Biochemist: What surface does this nanobody cover on its target, a stretch of probable importin subunit beta-4 isoform X1 from Asparagus officinalis?

The target is: MDEGDIDHDEVLMDAVSDILPALAKAMGSDFEPILASLFDPLMRFARVPCPPQDRTMVVACLAEVAQGMGAPISGYVNKVMPLVLKELSSSEATNRRNAAFCTGEICKNGETATLKYPSH

The starting nanobody is: QVQLQESGGGLVQAGGSLRLSCAGSGRTEDIILHAWFRQAPGKEREFVSSILIILGLIVYRDSVKGRFTIARDNAANAVYLQMNSLKPEDTAVYYCAATLSGSTPMYWGQGTQVTVSS

The two are predicted to dock like this:
């Protein structure tokens, strides 16, 4: 099933760069059911040992989703923040930059759940 | 630009079925997501179901899972919502919506009334 698995991963990662952020902006809080369905596949690409480029693309996507979707991101803070905080120590400058962006957007938009994760 | 028009609404008794249709015209080839929303009087509009085309991802609101089915007919540029086992709480104006590539806002139809009597 290598071709099938590869096709799903490539299609998801294509959506990460522009389509998912655009949908979150257009739909606002109504995007949450879509995020819920995609969350586990997205987090698979945000974890080590996945390539730094894939990890930072997911981190940037989650930042833009938090910005567009708003308050419903609070239900995801406990799962997202540990991974994003690890990326703040990445050897790649882009990954550190996107992690800082994501931390800020999650804290701003998920205020209640992020009291233990101060702004970068 | 996209124009969307719903049809298929009406009055039905609880336990009955209706099929809503959403016909699209204009830049329908650029649509990346089709969705259904509903709004009952005095309530905020709520999400019902969606198809995200690039991923083939279908999502339903929990309260309609197993009862409602969304389907897309590419050849007819149409989206359907099959609604089975209808309940009085499903009474609302149903809207179809679409998002196009390129960061446009959502496009909305005018809505179709669904009334489920007990």
């Amino acid at each position: 099933m290598d071709e099938g698995d590869i096709d799903h991963d490539e299609v998801l990662m294509d959506a990460v760069s522009d389509i998912l952020p655009a949908l979150a902006k257009a739909m606002g809080s109504d995007f949450e059911p879509i995020l819920a369905s995609l969350f586990d596949p997205l987090m698979r690409f945000a974890r080590v040992p996945c390539p730094p480029q894939d990890r930072t693309m997911v981190v940037a996507c989650l930042a833009e989703v938090a910005q567009g979707m708003g308050a419903p991101i609070s239900g995801y803070v406990n799962k997202v923040m540990p991974l994003v905080l690890k990326e703040l120590s990445s050897s790649e400058a882009t990954n550190r930059r996107n992690a800082a962006f994501c931390t800020g957007e999650i804290c701003k938009n998920g205020e209640t759940a992020t009291l233990k994760y101060p702004s970068h | 630009q996209v124009q969307l028009q719903e049809s298929g609404g009406g009055l039905v008794q609880a336990g009955g079925s209706l099929r809503l249709s959403c016909a699209g015209s204009g830049r329908t080839e650029d649509i990346i997501l089709h969705a259904w929303f509903r709004q009952a009087p005095g309530k905020e509009r709520e999400f019902v179901s969606s198809i995200l085309i690039i991923l083939g991802l279908i999502v339903y609101r929990d309260s309609v899972k197993g009862r409602f089915t969304i389907a897309r007919d590419n050849a007819a540029n149409a989206v359907y919502l099959q609604m089975n086992s209808l309940k009085p709480e499903d009474t609302a104006v149903y809207y179809c919506a679409a998002t196009l590539s390129g960061s446009t806002p959502m496009y909305w139809g005018q809505g179709t009334q669904v009334t489920v009597s007990s």

Structural biologist: A largely hydrophobic, helical face. Numbering each chain sequentially, without an antibody scheme, CDR1 meets target I19 and L23, CDR2 spreads from target V11 to L38, and CDR3 rests on target L23 and A26. The binder's framework reaches target D30 and P33. These structures and binding effects are all computed, not measured, and may be mistaken.

Biochemist: In the first round, does L33D with L55F reduce the binder's affinity?

Structural biologist: Yes, predicted affinity decreases. In CDR1, D33 still meets target L23, while in CDR2, F55 keeps leucine's contacts with target V11, L12 and L38. A carboxylate on a greasy surface is probably costly, but either change could be responsible.

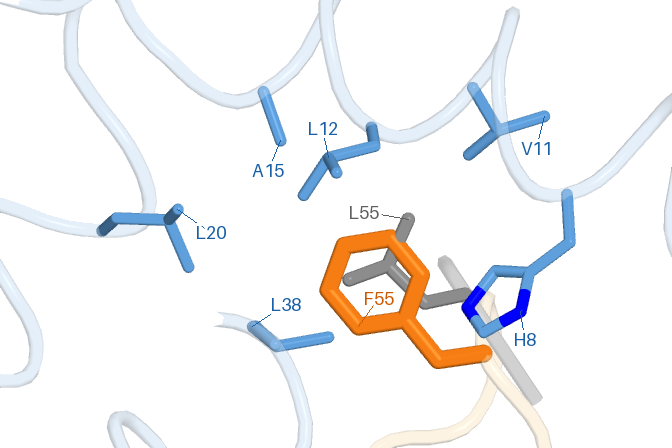
L55F, with the old side chain gray, the new one orange, and target residues including V11, L12 and L38 blue. Each close-up shows one of several predicted models, with close polar atoms joined by dashes; a bond that most other predictions lack is treated as absent in the text.

Biochemist: Tag the I32F plus L52M variant: better, worse or tie.

Structural biologist: Far worse, as modelled. Binder I32 in CDR1 lies against target I19 and L23, and binder L52 in CDR2 shares L23. The variant has no reliable placement, so crowding by the new side chains is only a guess.

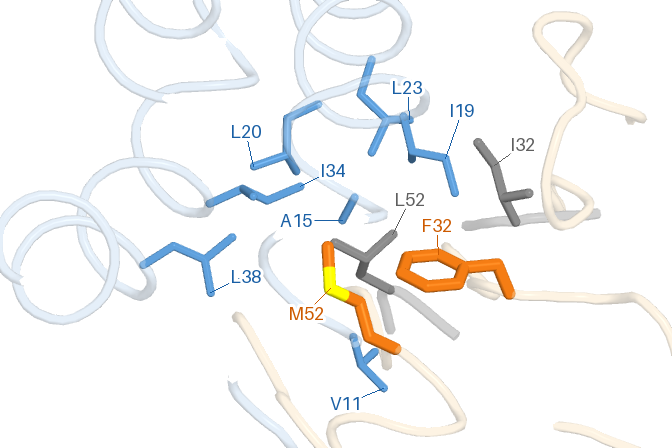
I32F and L52M, with target residues including I19, L20 and L23.

Biochemist: Does S103D render the binder less effective?

Structural biologist: No, it is predicted to be about equally effective. This CDR3 serine only grazes target A22, and aspartate makes no lasting contact, so there seems little to lose. The starting design remains the running best.

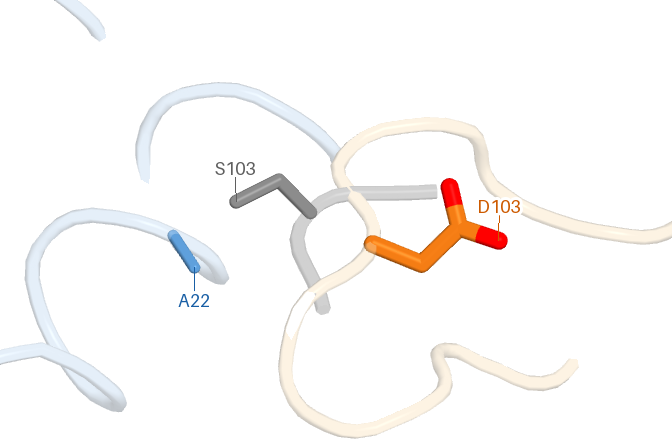
S103D, with target A22.

Biochemist: Does the T99L variant bind more tightly or more loosely than the running best?

Structural biologist: More loosely, in the prediction. Threonine in CDR3 touches target L23, and leucine reaches target A26 as well. The added contact doesn't explain the loss.

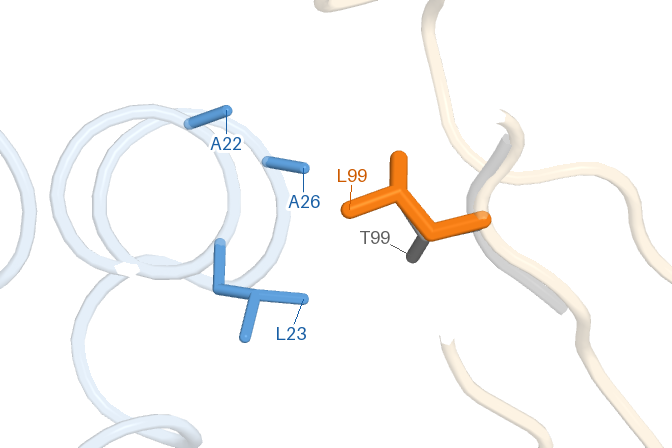
T99L, with target A22, L23 and A26.

Biochemist: Does S50Y with L52E reduce affinity?

Structural biologist: Yes, computed affinity falls sharply. In CDR2, S50 skims target I34 and L52 leans on target L23; the variant cannot be placed with confidence. Tyrosine may be too bulky, or glutamate too polar for this hydrophobic patch.

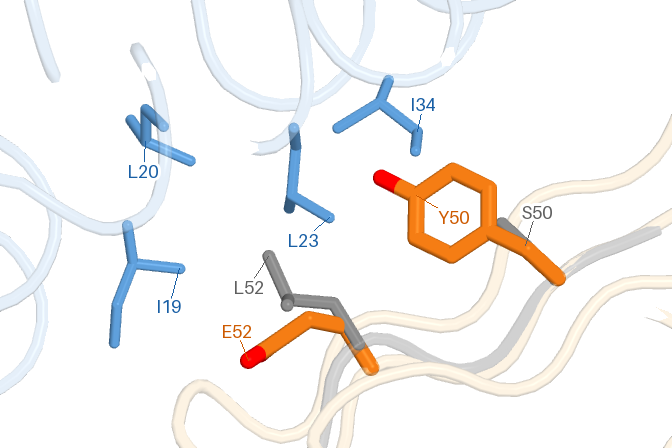
S50Y and L52E laid onto the earlier design's pose, with target I19, L20, L23 and I34.

Biochemist: How would you tag S103R: better, worse or tie?

Structural biologist: Far worse, by prediction. Serine's light touch on target A22 gives way to an uncertain binding arrangement. Since aspartate is tolerated, arginine's length or positive charge may be the trouble, perhaps because target K25 lies a helical turn from A22.

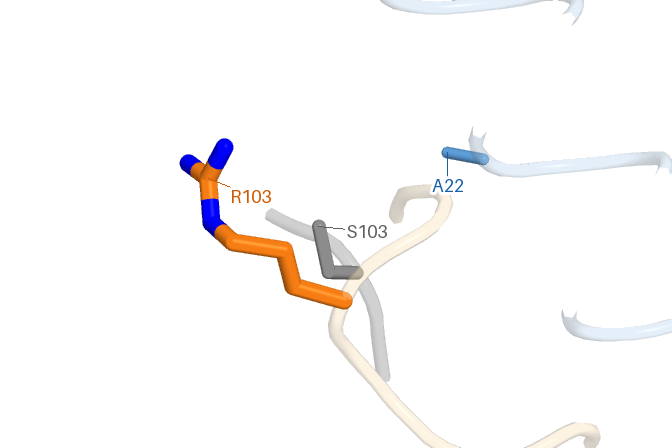
S103R laid onto the earlier design's pose, with target A22.

Biochemist: Does L33Y make the binder less effective?

Structural biologist: Yes, it is expected to be much less effective. Leucine sits against target L23, whereas tyrosine yields no dependable complex. Its ring or its hydroxyl might be hard to accommodate, and this round can't distinguish them.

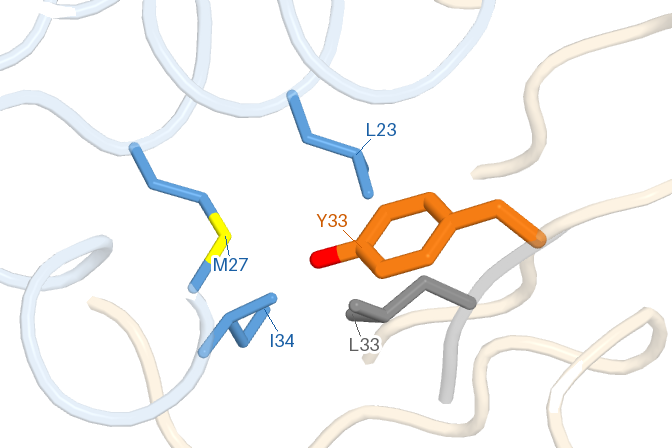
L33Y, with target L23, M27 and I34.

Biochemist: Does P105E bind more tightly or more loosely than the running best?

Structural biologist: Much more tightly, as predicted, and it becomes the running best. The CDR3 proline has no stable target contact, and glutamate only brushes target A26, but neighbouring binder T104 now settles against target A22 and K25. Removing proline's backbone constraint may let the loop fit better. The negative charge might also suit target K25, though no salt bridge appears.

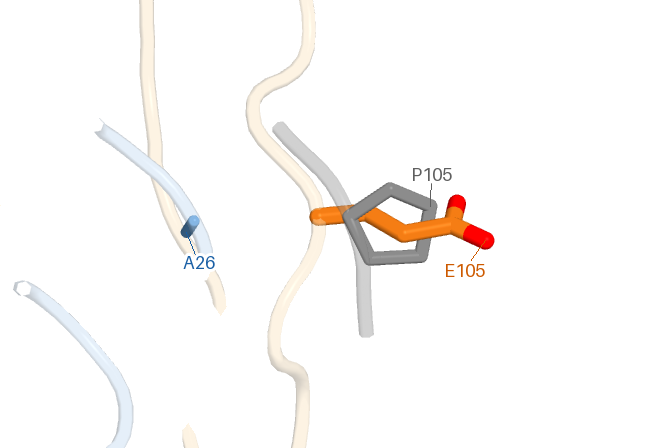
P105E, with target A26.

Biochemist: With P105E carried forward, does L33F reduce affinity?

Structural biologist: No, predicted affinity increases, and the change is kept. Phenylalanine retains leucine's contact with target L23 and adds target M27 and I34. Binder F47 also gains target I34, while binder I32 loses target L23. The ring seems to fill a hydrophobic hollow. That casts suspicion on tyrosine's hydroxyl, although the tyrosine variant also lacks P105E.

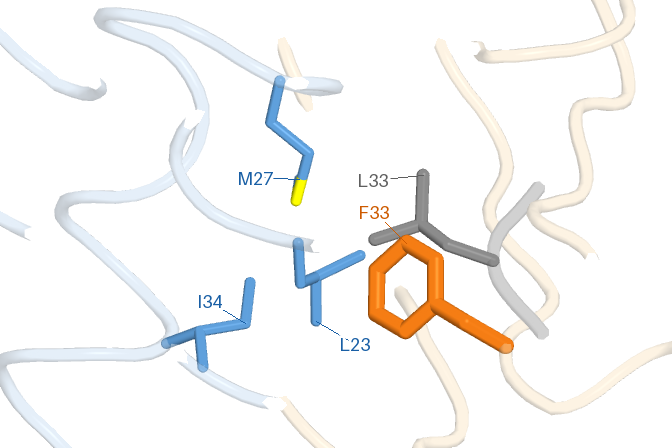
L33F, with target L23, M27 and I34.

Biochemist: Better, worse or tie for T104W?

Structural biologist: Far worse, as computed. This CDR3 threonine rests on target A22 and K25. Tryptophan keeps A22 but trades K25 for target I19, and binder F47 loses target I34. The large ring may shift how the nanobody sits.

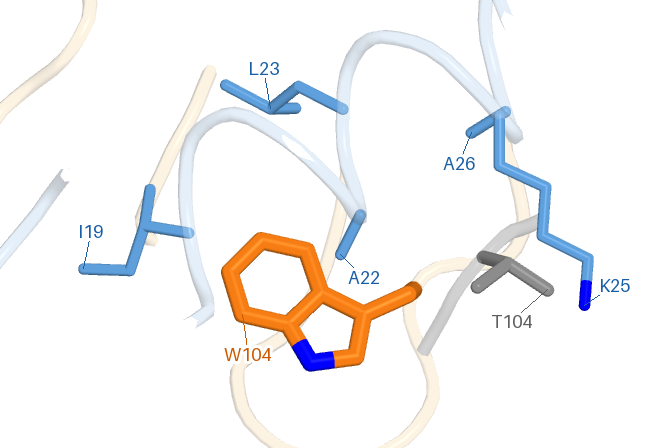
T104W, with target residues including I19, A22 and K25.

Biochemist: Does S50W render the binder less effective?

Structural biologist: Yes, far less effective in the prediction. Serine just reaches target I34, and with tryptophan no trustworthy placement emerges. Both variants with an aromatic residue here fare badly, suggesting limited room.

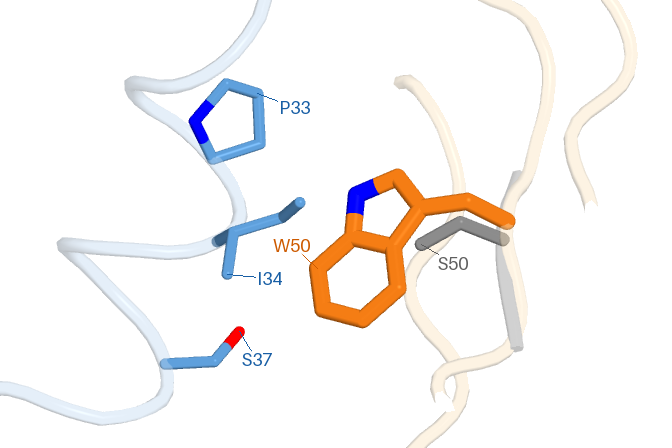
S50W, with target P33, I34 and S37.

Biochemist: Is binding tighter or looser with I54S and M106L together?

Structural biologist: Looser, as modelled. In CDR2, I54 nestles against target V11 and I19, which serine scarcely reaches. In CDR3, L106 keeps methionine's contact with target A26 and adds target M27. Lost hydrophobic packing at binder position 54 is a plausible cause, but it isn't isolated.

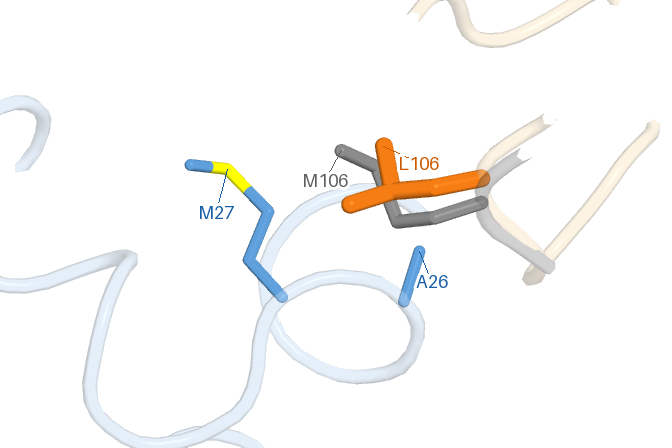
M106L, with target A26 and M27.

Biochemist: Does G56Q reduce affinity?

Structural biologist: No, predicted affinity seems steady. Neither residue at this CDR2 position engages the target consistently. Binder M106 loses its contact with target A26 at no evident cost. The change is not kept.

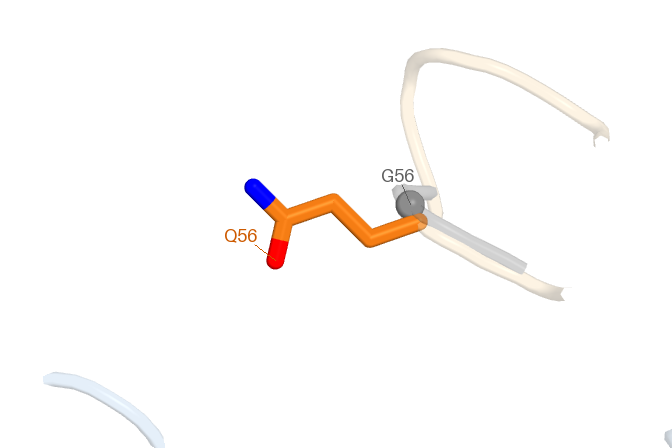
G56Q, with no target residue close enough to be drawn.

Biochemist: Tag I54S plus S103D: better, worse or tie.

Structural biologist: Worse, by prediction. Binder position 103 grazes target A22 before and after, while S54 again gives up close packing with target V11 and I19. S103D alone ties in the starting design, so I suspect I54S.

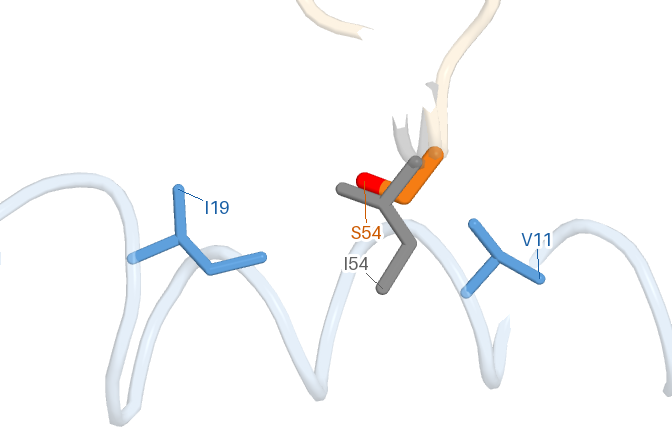
I54S, with target V11 and I19.

Biochemist: Does H34W with T99L make the binder less effective?

Structural biologist: No, it is predicted to be more effective, and both changes join the running best. At CDR1 position 34, neither histidine nor tryptophan holds a target contact, and binder L99 meets target L23 as threonine does. The contacts leave the gain unexplained. T99L alone loses in the starting design, so tryptophan or the intervening changes may alter how the loops accommodate it.

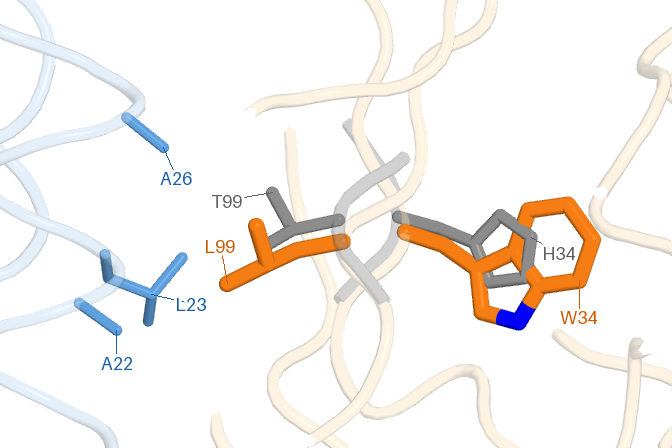
T99L and H34W, with target A22, L23 and A26.

Biochemist: Does M106L alone bind more tightly or more loosely than this running best?

Structural biologist: Neither; it is expected to bind about as well. Both side chains lie against target A26, which apparently accepts either hydrophobic partner. Methionine stays.

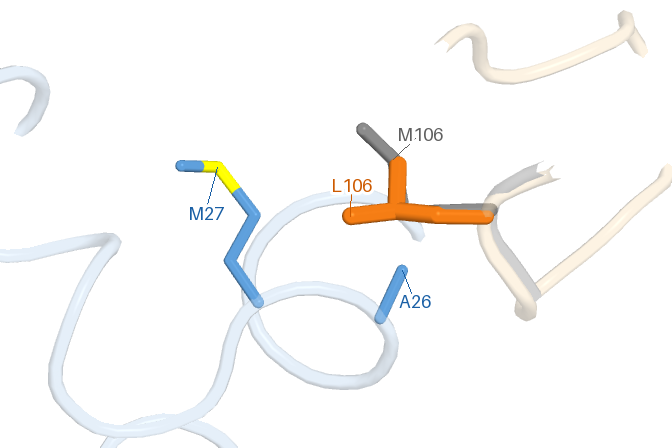
M106L, with target A26 and M27.

Biochemist: On this running best, does I54S with S103D reduce affinity?

Structural biologist: No, this time computed affinity holds about steady, though the pair is not kept. Binder S54 still makes only glancing contact with target V11 and I19, and position 103 still skims target A22. The contacts don't explain the new tolerance; perhaps the rest of the interface now compensates.

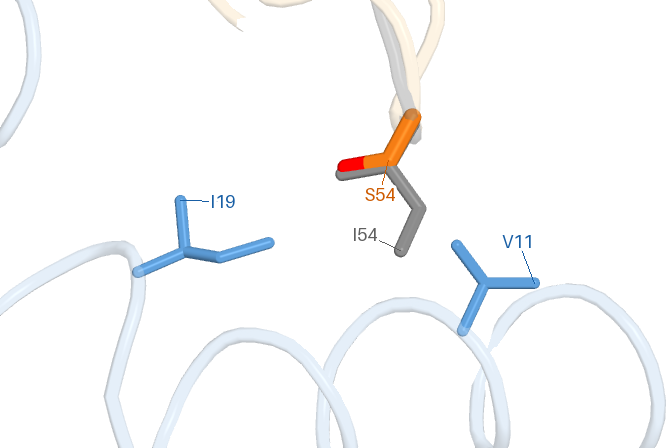
I54S, with target V11 and I19.

Biochemist: Which design comes out best overall?

Structural biologist: The one carrying L33F, H34W, T99L and P105E. It is predicted to bind far better than the start, with a confidently modelled interface.

Its sequence is: QVQLQESGGGLVQAGGSLRLSCAGSGRTEDIIFWAWFRQAPGKEREFVSSILIILGLIVYRDSVKGRFTIARDNAANAVYLQMNSLKPEDTAVYYCAALLSGSTEMYWGQGTQVTVSS

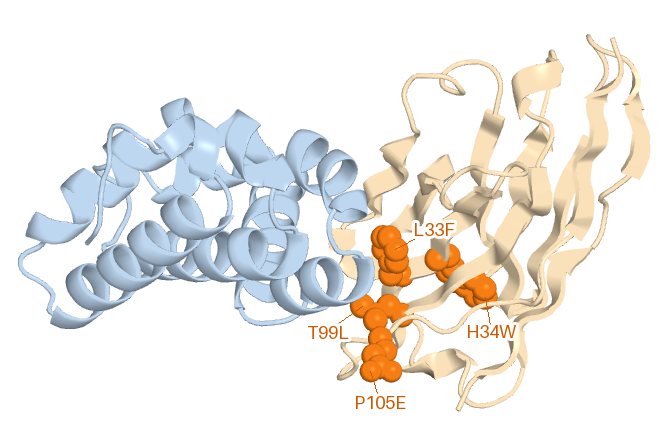
The whole final complex, with the target pale blue, the binder pale orange, and side chains that differ from the start as orange spheres.

Biochemist: So what does this target want from a binder?

Structural biologist: The predictions favor well-fitted hydrophobic side chains around target L23, supplied by binder F33, L52 and L99, with F33 extending to target M27 and I34. Binder L99 appears in a gain only alongside W34. Aliphatic binder residues I32, I54 and L55 cover target V11, L12 and I19, while binder L57 and V59 cover target P33, I34, S37 and L38. The framework aromatics F37 and F47 lie around target D30.

In CDR3, they favor glutamate over proline at 105 and a compact threonine at 104, which meets target A22 and K25 and forms a backbone-to-backbone hydrogen bond with target A26. Binder position 106 accepts methionine or leucine.

They disfavor tryptophan at binder positions 50 and 104, arginine at 103 and tyrosine at 33. Less certainly, because the evidence comes from paired changes, they argue against acidic residues at 33 or 52, aromatics at 32, tyrosine at 50, and serine at 54, whose apparent cost depends on the rest of the design.